Redesigning a nanobody against a three component ABC system middle component

The target is a three component ABC system middle component from Alicyclobacillus, and the chain used here may be only one domain of it. The binder is a nanobody, a single antibody domain that reaches its target mainly through three loops, CDR1, CDR2 and CDR3. Both chains are numbered sequentially as shown, not by an antibody scheme.

Target sequence: MGIENLAELSFNPFHMARIIMYFLSAAGGAASFPRVYLVLPMVLYDPSRSVLMRANARSSLYSLFLDDQSKREHLAGLQRRYMEYKPLTNESLVVGASREWLKVDSTIAVSQLVRYQDITEPNLRGLYKAAHYLGVILHKEPHDARVFMSLGVYPV

Starting binder sequence: QVQLVESGGGSAQPGGSLRLSCAVSGSLSLVVSLGWFRQAPGKQRELVARIDSLFGSTNYADSVKGRFTISRDNGWNTVYLQSNSLKPEDSAVYYCNVRKYNPAEGGSVDYWGQGTQVTVSS

Predicted structure:
């Protein structure tokens, strides 16, 4: 491969849109705009991705990140990352909508459900598993305001 | 936007070891890879080792395979190069590198430290 850097390929908006699809598929098929902007800064950051990769169906936002101080450290710098990933998330939503993978209205919905369990390459499956479990844990939280207050993030 | 500070350079005997460290501060968003390059006098800067951000895949120059090991901490605040079985031809200024994806331009941007000298006796 010429420039055969998986990380550079993984960061293109096409692939970022796929990550968002795995999140939405586990979040009941759709989510509010502010929630979708959490996906890339949490999944593409090693400490929070590692926590999400070890999650299961019984996990919660509280049990994974918030129930003691050492777990909160996995969210360090999230506010800055939330803001800095916005342009990439925006590009990903545009690509996803143009490819009819996502429907972008008052909420963001996935057009077709995807399952990380169908991925055989272990690195990619782990990445999509992290997105999936972020979807699971946020979907358990009905109120955006509580989610963002708990994470210490202003979703502007 | 990213600040890189190398340490751990110095003098070594042939067959010896050095551990280089790079403190990474500033924005760690959109990091593609972290790495080490080196430049000997009169030569071009060359890749020594690189580790990708998402999957931890490593890439080494042929001249250092089996002797050098790149690693990073969780969160990428420190990147290490463990340099074993040093040879005189490893003498160079070693530079820490962070590569970040730039969505505005659709490509990558490299950030560099100021370098640390490694000298192996001949």
């Amino acid at each position: 491969m010429g420039i055969e850097n998986l990380a550079e390929l993984s960061f293109n908006p096409f692939h970022m849109a796929r990550i968002i699809m795995y999140f939405l598929s586990a979040a009941g098929g759709a989510a509010s705009f502010p929630r979708v902007y959490l996906v890339l800064p949490m999944v593409l950051y090693d400490p929070s991705r590692s926590v999400l990769m070890r999650a299961n169906a019984r996990s919660s936002l509280y049990s994974l990140f918030l129930d003691d101080q050492s777990k909160r450290e996995h969210l360090a710098g999230l506010q800055r990352r939330y803001m800095e990933y916005k342009p990439l998330t925006n590009e990903s939503l545009v690509v996803g909508a143009s490819r009819e993978w996502l429907k972008v209205d008052s909420t963001i919905a996935v057009s077709q459900l995807v399952r990380y369990q169908d991925i055989t390459e272990p690195n990619l499956r782990g990445l999509y598993k992290a997105a999936h479990y972020l979807g699971v844990i946020l979907h358990k939280e009905p109120h955006d305001a509580r989610v963002f207050m708990s994470l210490g993030v202003y979703p502007v | 936007q990213v600040q890189l500070v190398e340490s751990g350079g110095g003098s070594a005997q042939p067959g010896g070891s050095l551990r280089l460290s790079c403190a990474v501060s500033g924005s760690l968003s959109l990091v593609v890879s972290l790495g080490w390059f080196r430049q000997a006098p009169g030569k071009q800067r060359e890749l020594v080792a690189r580790i990708d951000s998402l999957f931890g895949s490593t890439n080494y120059a042929d001249s250092v395979k089996g002797r050098f090991t790149i690693s990073r901490d969780n969160g990428w605040n420190t990147v290490y190069l463990q340099s074993n079985s040093l040879k005189p031809e490893d003498s160079a200024v070693y530079y820490c590198n962070v590569r970040k994806y730039n969505p505005a331009e659709g490509g990558s941007v490299d950030y560099w430290g100021q370098g640390t000298q490694v000298t192996v006796s001949s």

The site on the target is mostly helical. Its greasy part includes Ile3, Leu6, Ala7, Phe11, Leu44, Leu88, Leu124 and Leu127. Around this lie charged residues: the acidic Glu4, Asp46, Glu84 and Glu91, and the basic Arg49.

In the starting model, binder residues Ser27, Ser29 and Leu30 in CDR1 met the target's Glu84, Tyr85 and Leu88, while Val32 packed against Ala7 and Phe11. In CDR2, Leu54 and Phe55 covered greasy residues. Arg72 and Trp76 in the framework engaged Asp46, and in CDR3 Arg99 paired with Glu8 and Tyr101 packed against Phe11.

Every structure and every verdict on binding below was computed by a model; none was measured. Each step altered the best design so far, called the parent, and a variant replaced it only if predicted to be better.

The first step was Ser29Arg. This change in the binder was expected to lower affinity for the target by a wide margin, so the parent stayed. Ser29, in CDR1, had hydrogen-bonded to Glu84 and packed against Glu84 and Tyr85. The variant gave no placement reliable enough to read contacts from. Arginine's positive charge might have suited Glu84, so its much greater size is the likelier problem.

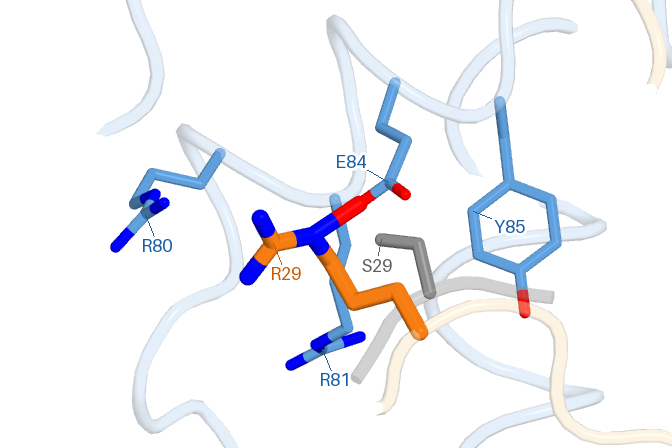
Ser29Arg in the binder, with the old side chain in gray, the new one in orange and the target's Arg80, Arg81, Glu84 and Tyr85 in blue. Only one of the repeated predictions is pictured each time, with dashes for its possible hydrogen bonds; the description keeps to bonds found in a majority of the models.

The next step was Ser29Gln + Leu30Tyr. Computationally, the binder carrying both changes bound far less favorably than the parent, which was kept. These neighbors sit in CDR1, where Leu30 packed against the target's Tyr85 and Leu88 and its backbone hydrogen-bonded to Tyr85. The new pose could not be trusted. Both replacements were larger than the originals, which may have crowded this contact, but the step cannot say which one did the harm.

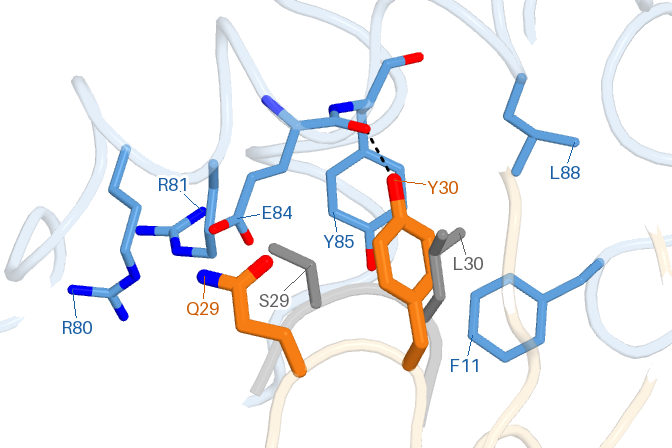
Ser29Gln and Leu30Tyr in the binder, near the target's Phe11, Arg80, Arg81, Glu84, Tyr85 and Leu88.

The third step was Ser29Asp + Arg99Phe + Tyr101Leu. Once these changes were in the sequence, affinity was predicted to be much lower, and the parent was unchanged. Ser29 lay beside Glu84; Arg99, in CDR3, formed a salt bridge with the target's Glu8; and Tyr101, also in CDR3, packed against Phe11. No dependable contacts could be read for the variant. Aspartate would place a negative charge near the negative Glu84, and phenylalanine cannot form a salt bridge. Either could have contributed, and the shares cannot be separated.

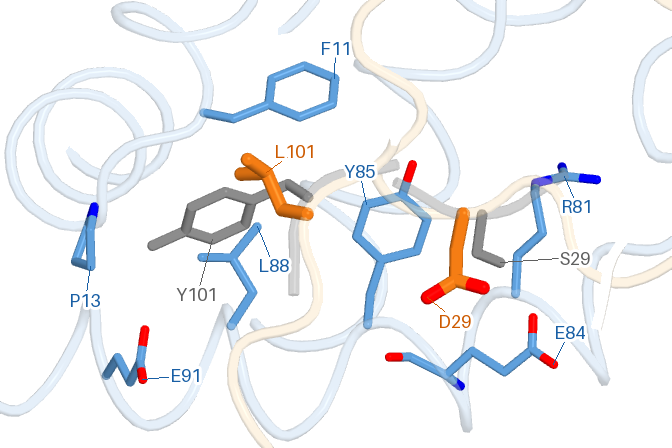
Ser29Asp and Tyr101Leu in the binder, with the variant laid onto the parent's pose, near the target's Phe11, Pro13, Arg81, Glu84, Tyr85, Leu88 and Glu91.

Next came Ser27Gln + Leu54His + Tyr101Phe. Together, these changes in the binder were expected to lower affinity for the target greatly, and the parent was retained. Ser27, in CDR1, had hydrogen-bonded to Glu84. Leu54, in CDR2, packed against Phe11 and Leu44, with its backbone hydrogen-bonded to Arg49. Tyr101 packed against Phe11. The model found no convincing pose for the variant. Histidine is more polar than leucine and so probably a poorer match for the greasy pair, though the other two changes may also have mattered.

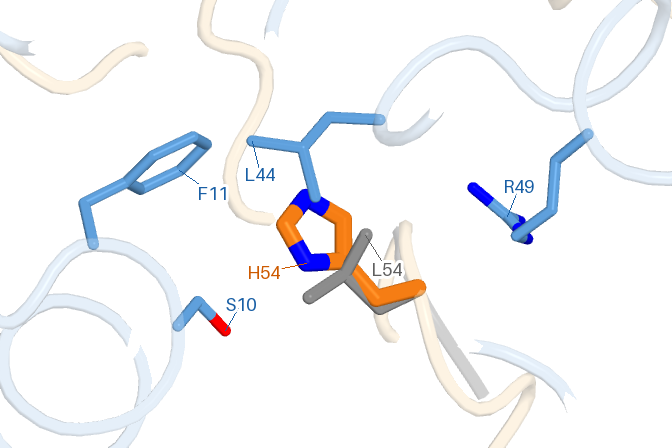
Leu54His in the binder, near the target's Ser10, Phe11, Leu44 and Arg49.

The fifth step was Val31Gly + Tyr101His + Pro103Ala. Computationally, the binder carrying these changes bound much less favorably than the parent, which stayed in place. Val31, in CDR1, had only slight contact with Phe11, and Pro103, in CDR3, only slight contact with the target's Pro87 and Glu91. Tyr101 made the firmer contact, packing against Phe11. Again the pose was too uncertain to interpret. All three replacements were smaller than the originals, so lost contact surface is a possible reason, without isolating any one change.

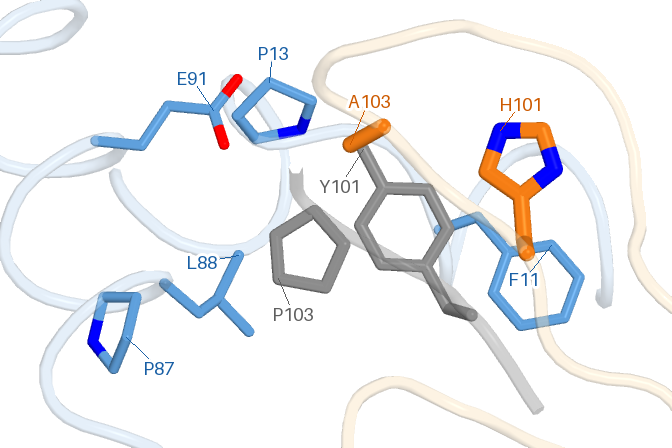
Tyr101His and Pro103Ala in the binder, near the target's Phe11, Pro13, Pro87, Leu88 and Glu91.

The sixth step was Ser29Ala + Leu30Met + Leu54Ile. Once these changes were in the sequence, affinity was predicted to be higher, and the variant became the new parent. Ala29 gave up the hydrogen bond to Glu84 but still packed against Glu84 and Tyr85. Met30 kept its contacts with Tyr85 and Leu88, including the backbone hydrogen bond to Tyr85, and added Phe11. Ile54 kept Phe11 and the backbone bond to Arg49 but lost Leu44. Elsewhere, Trp76 gained packing on the target's Tyr45. The added greasy contact may have outweighed the lost hydrogen bond, but the three changes were not tested apart.

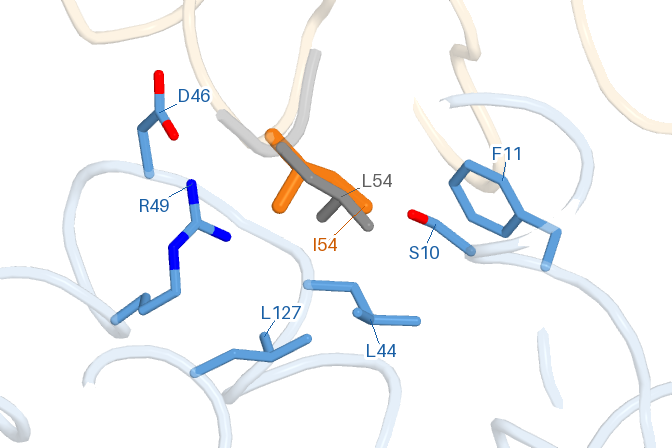
Leu54Ile in the binder, near the target's Ser10, Phe11, Leu44, Asp46, Arg49 and Leu127.

On this new parent, the next step was Asp52Leu. The change in the binder was expected to raise affinity for the target, and it was carried forward. Asp52, in CDR2, had made only marginal contact with Ala7. Leu52 packed against Ile3, Leu6 and Ala7. Nearby, Ile54 regained Leu44 and reached Ser10, and Phe55 added Leu124, while Trp76 lost Tyr45. A greasy side chain among greasy target residues is the probable reason, and here a single change accounts for the gain.

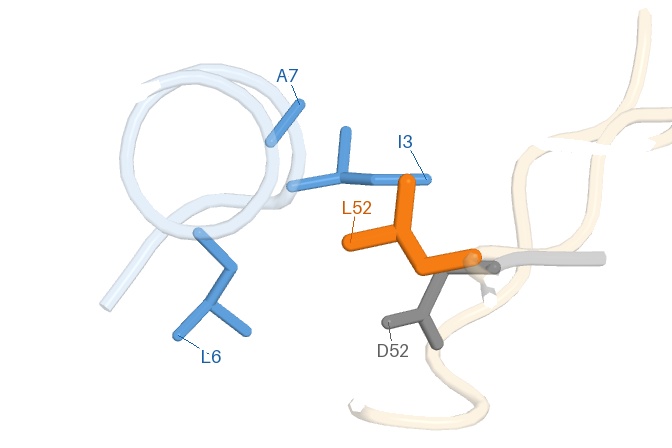
Asp52Leu in the binder, near the target's Ile3, Leu6 and Ala7.

The eighth step was Phe55Lys. Computationally, the binder carrying this change bound far less favorably than the parent, which was kept. Phe55, in CDR2, packed against Leu6, Asn123, Leu124 and Leu127. Lys55 was left with a faint contact to Asn123. The binder's Arg50 also lost its salt bridge with Glu4, Leu52 lost Leu6, and Ser57 lost Ile3. A charged side chain was probably a poor substitute for an aromatic ring against three leucines.

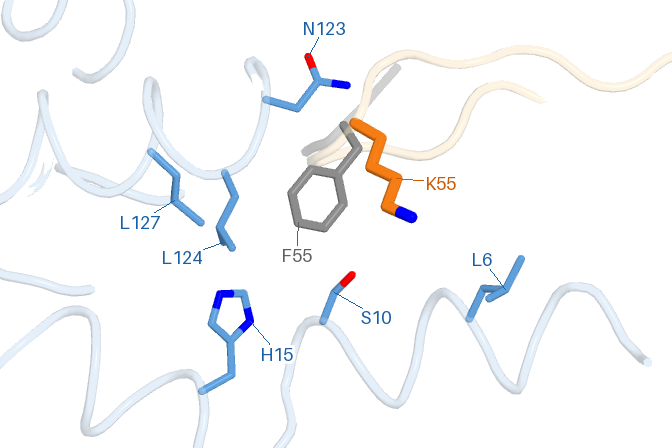
Phe55Lys in the binder, near the target's Leu6, Ser10, His15, Asn123, Leu124 and Leu127.

The ninth step was Ser108Asp. Once this change was in the sequence, affinity was predicted to be much lower, and the parent stayed. Position 108, in CDR3, had no steady contact with the target before or after. Yet the Arg50 salt bridge with Glu4 disappeared, as did Leu52's packing on Ile3 and Leu6. Those losses agree with the verdict, but the contacts do not show why a change at position 108 should cause them.

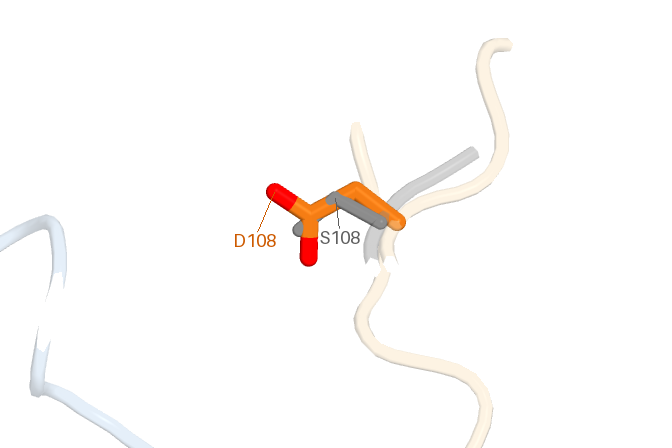
Ser108Asp in the binder, with no target residue close enough to be drawn.

The tenth step was Ala29Lys. This change in the binder was expected to lower affinity for the target severely, so it was not kept. Ala29 had packed against Glu84 and Tyr85; with lysine there, no trustworthy pose emerged. Lysine's positive charge should have been welcome beside Glu84, so its bulk is again the likelier difficulty.

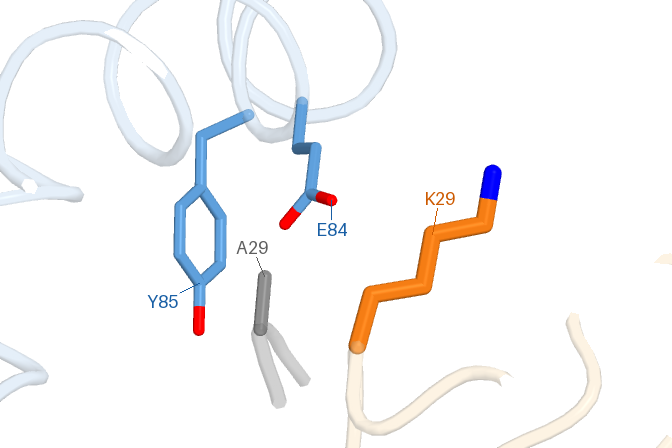
Ala29Lys in the binder, near the target's Glu84 and Tyr85.

The eleventh step was Arg50His. Computationally, the binder carrying this change bound far less favorably than the parent, which remained. Arg50, in CDR2, had formed a salt bridge with Glu4. His50 packed against Ile3 instead. Ser57 lost Ile3, and the framework residues Asn74 and Trp76 lost their contacts with Asp46. Histidine is shorter and usually uncharged at neutral pH, so it probably could not replace arginine's pairing with an acid.

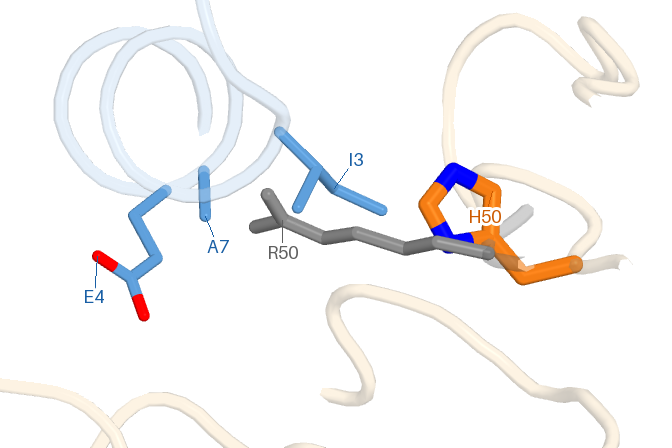
Arg50His in the binder, near the target's Ile3, Glu4 and Ala7.

The twelfth step was Ser53Lys + Pro103Val. Once both changes were in the sequence, affinity was predicted to be higher, and the variant became the parent. In CDR2, Ser53 had only grazed Asp46 and Arg49, whereas Lys53 formed a salt bridge with Asp46. In CDR3, Pro103 had only grazed Pro87, whereas Val103 packed against Pro87 and Leu88. Val32 gained Ser10, but Ile54 lost it, and Arg72 and Asn74 lost Asp46. Opposite charges at one position and greasy contact at the other are both plausible reasons, and the credit cannot be divided.

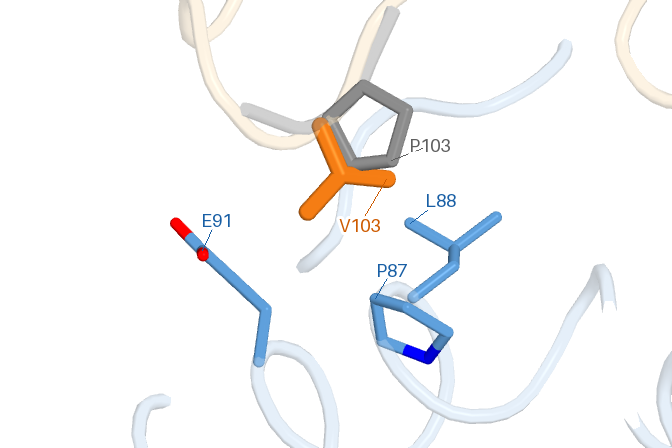
Pro103Val in the binder, near the target's Pro87, Leu88 and Glu91.

The thirteenth step was Val32Ile + Lys53Arg + Phe55Tyr. Together, these changes in the binder were expected to leave affinity for the target about the same, so the parent was kept. Ile32 held Val32's contacts with Ala7, Ser10 and Phe11. Arg53 kept the salt bridge with Asp46 and added a side-chain hydrogen bond to the backbone of Leu44. Tyr55 kept Leu6, Asn123 and Leu127 but lost Leu124. Each replacement resembled the original in character, which may explain the small net effect.

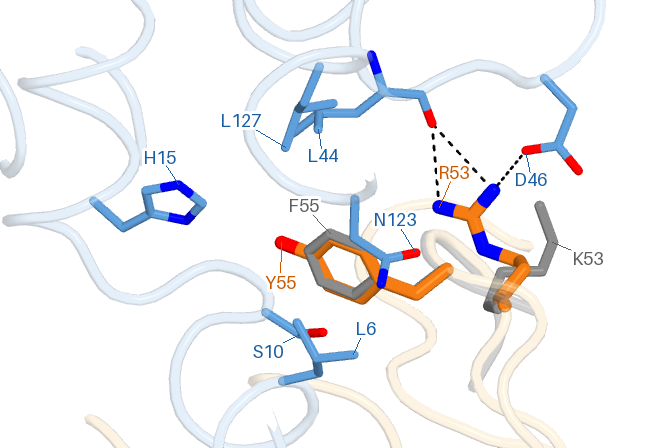
Lys53Arg and Phe55Tyr in the binder, near the target's Leu6, Ser10, His15, Leu44, Asp46, Asn123 and Leu127.

The fourteenth step was Ser27Thr + Leu52Ile + Phe55Leu. Computationally, the binder carrying these changes bound much less favorably than the parent, which was retained. Thr27 lost the hydrogen bond to Glu84, Ile52 kept Ala7 but lost Ile3 and Leu6, and Leu55 lost Leu124 and Leu127. Met30 also lost Leu88, though Ile54 gained Ser10. The reduced greasy contact probably mattered, but no single change can be blamed.

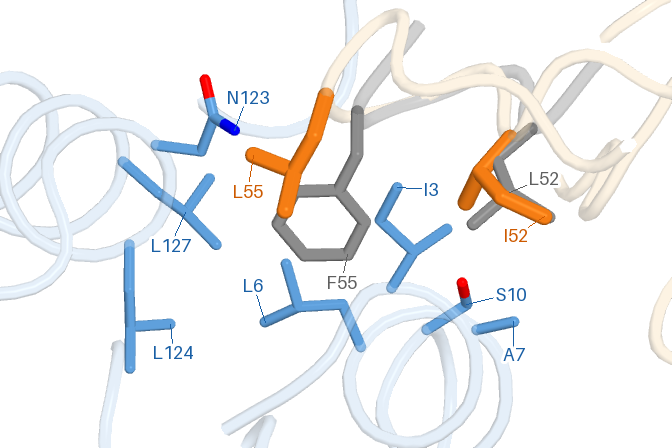
Leu52Ile and Phe55Leu in the binder, near the target's Ile3, Leu6, Ala7, Ser10, Asn123, Leu124 and Leu127.

The fifteenth step was Leu52Asp. Once this change was in the sequence, affinity was predicted to be lower, and the parent stayed. Asp52 kept only weak contact with Ala7 and Ser10, in place of Leu52's packing on Ile3, Leu6 and Ala7. Val32 lost Ser10, and Asn59 lost Ile3. A charged side chain probably suited this greasy patch poorly.

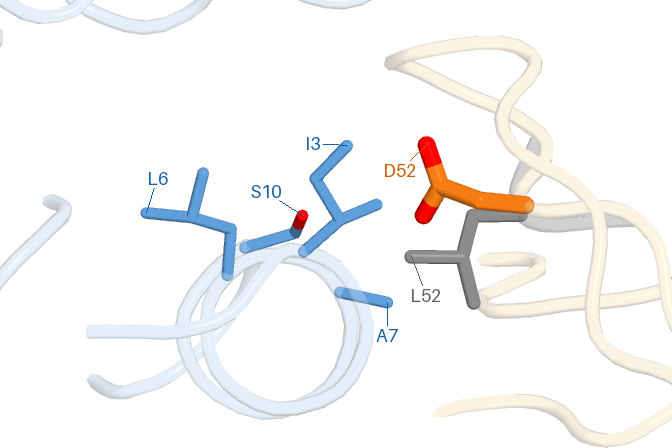
Leu52Asp in the binder, near the target's Ile3, Leu6, Ala7 and Ser10.

The best design was therefore the parent from the twelfth step, carrying Ser29Ala + Leu30Met + Asp52Leu + Ser53Lys + Leu54Ile + Pro103Val. It was predicted to bind far better than the starting design, with a confidently modelled interface.

Final binder sequence: QVQLVESGGGSAQPGGSLRLSCAVSGSLAMVVSLGWFRQAPGKQRELVARILKIFGSTNYADSVKGRFTISRDNGWNTVYLQSNSLKPEDSAVYYCNVRKYNVAEGGSVDYWGQGTQVTVSS

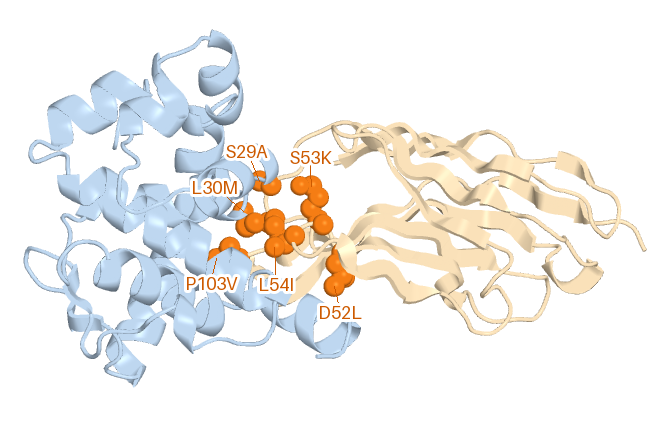
The whole final complex, with the target in pale blue, the binder in pale orange and the side chains that differ from the start as orange spheres.

For this target, the predictions favor a binder whose CDR2 is greasy at its center and charged beside it. Position 52 is the clearest case: leucine helped when it replaced aspartate, and returning to aspartate hurt. Position 55 favors an aromatic side chain against Leu6, Asn123 and Leu127. Lysine there was harmful alone, tyrosine was tolerated in a combination, and leucine appeared only in a combination that failed. Position 54 seems to suit a greasy residue, though its changes were never tested alone.

The acidic residues of the target call for positive partners at the right places. Arg50 opposite Glu4 should be kept, since histidine was predicted to be much worse. A lysine or arginine at position 53 can pair with Asp46, although neither was tested by itself.

Charge alone is not enough. At position 29, next to Glu84, arginine and lysine both failed as single changes, so a small residue such as alanine or serine is the safer choice. Methionine at position 30 and valine at position 103 belong to the best design, but each arrived with other changes. Ser27 and Tyr101 are prudent to keep, because every combination that altered them was predicted to do much worse, though none isolates their roles. Finally, Ser108 is best left alone: a residue without steady contact can still matter, even when the model does not show why.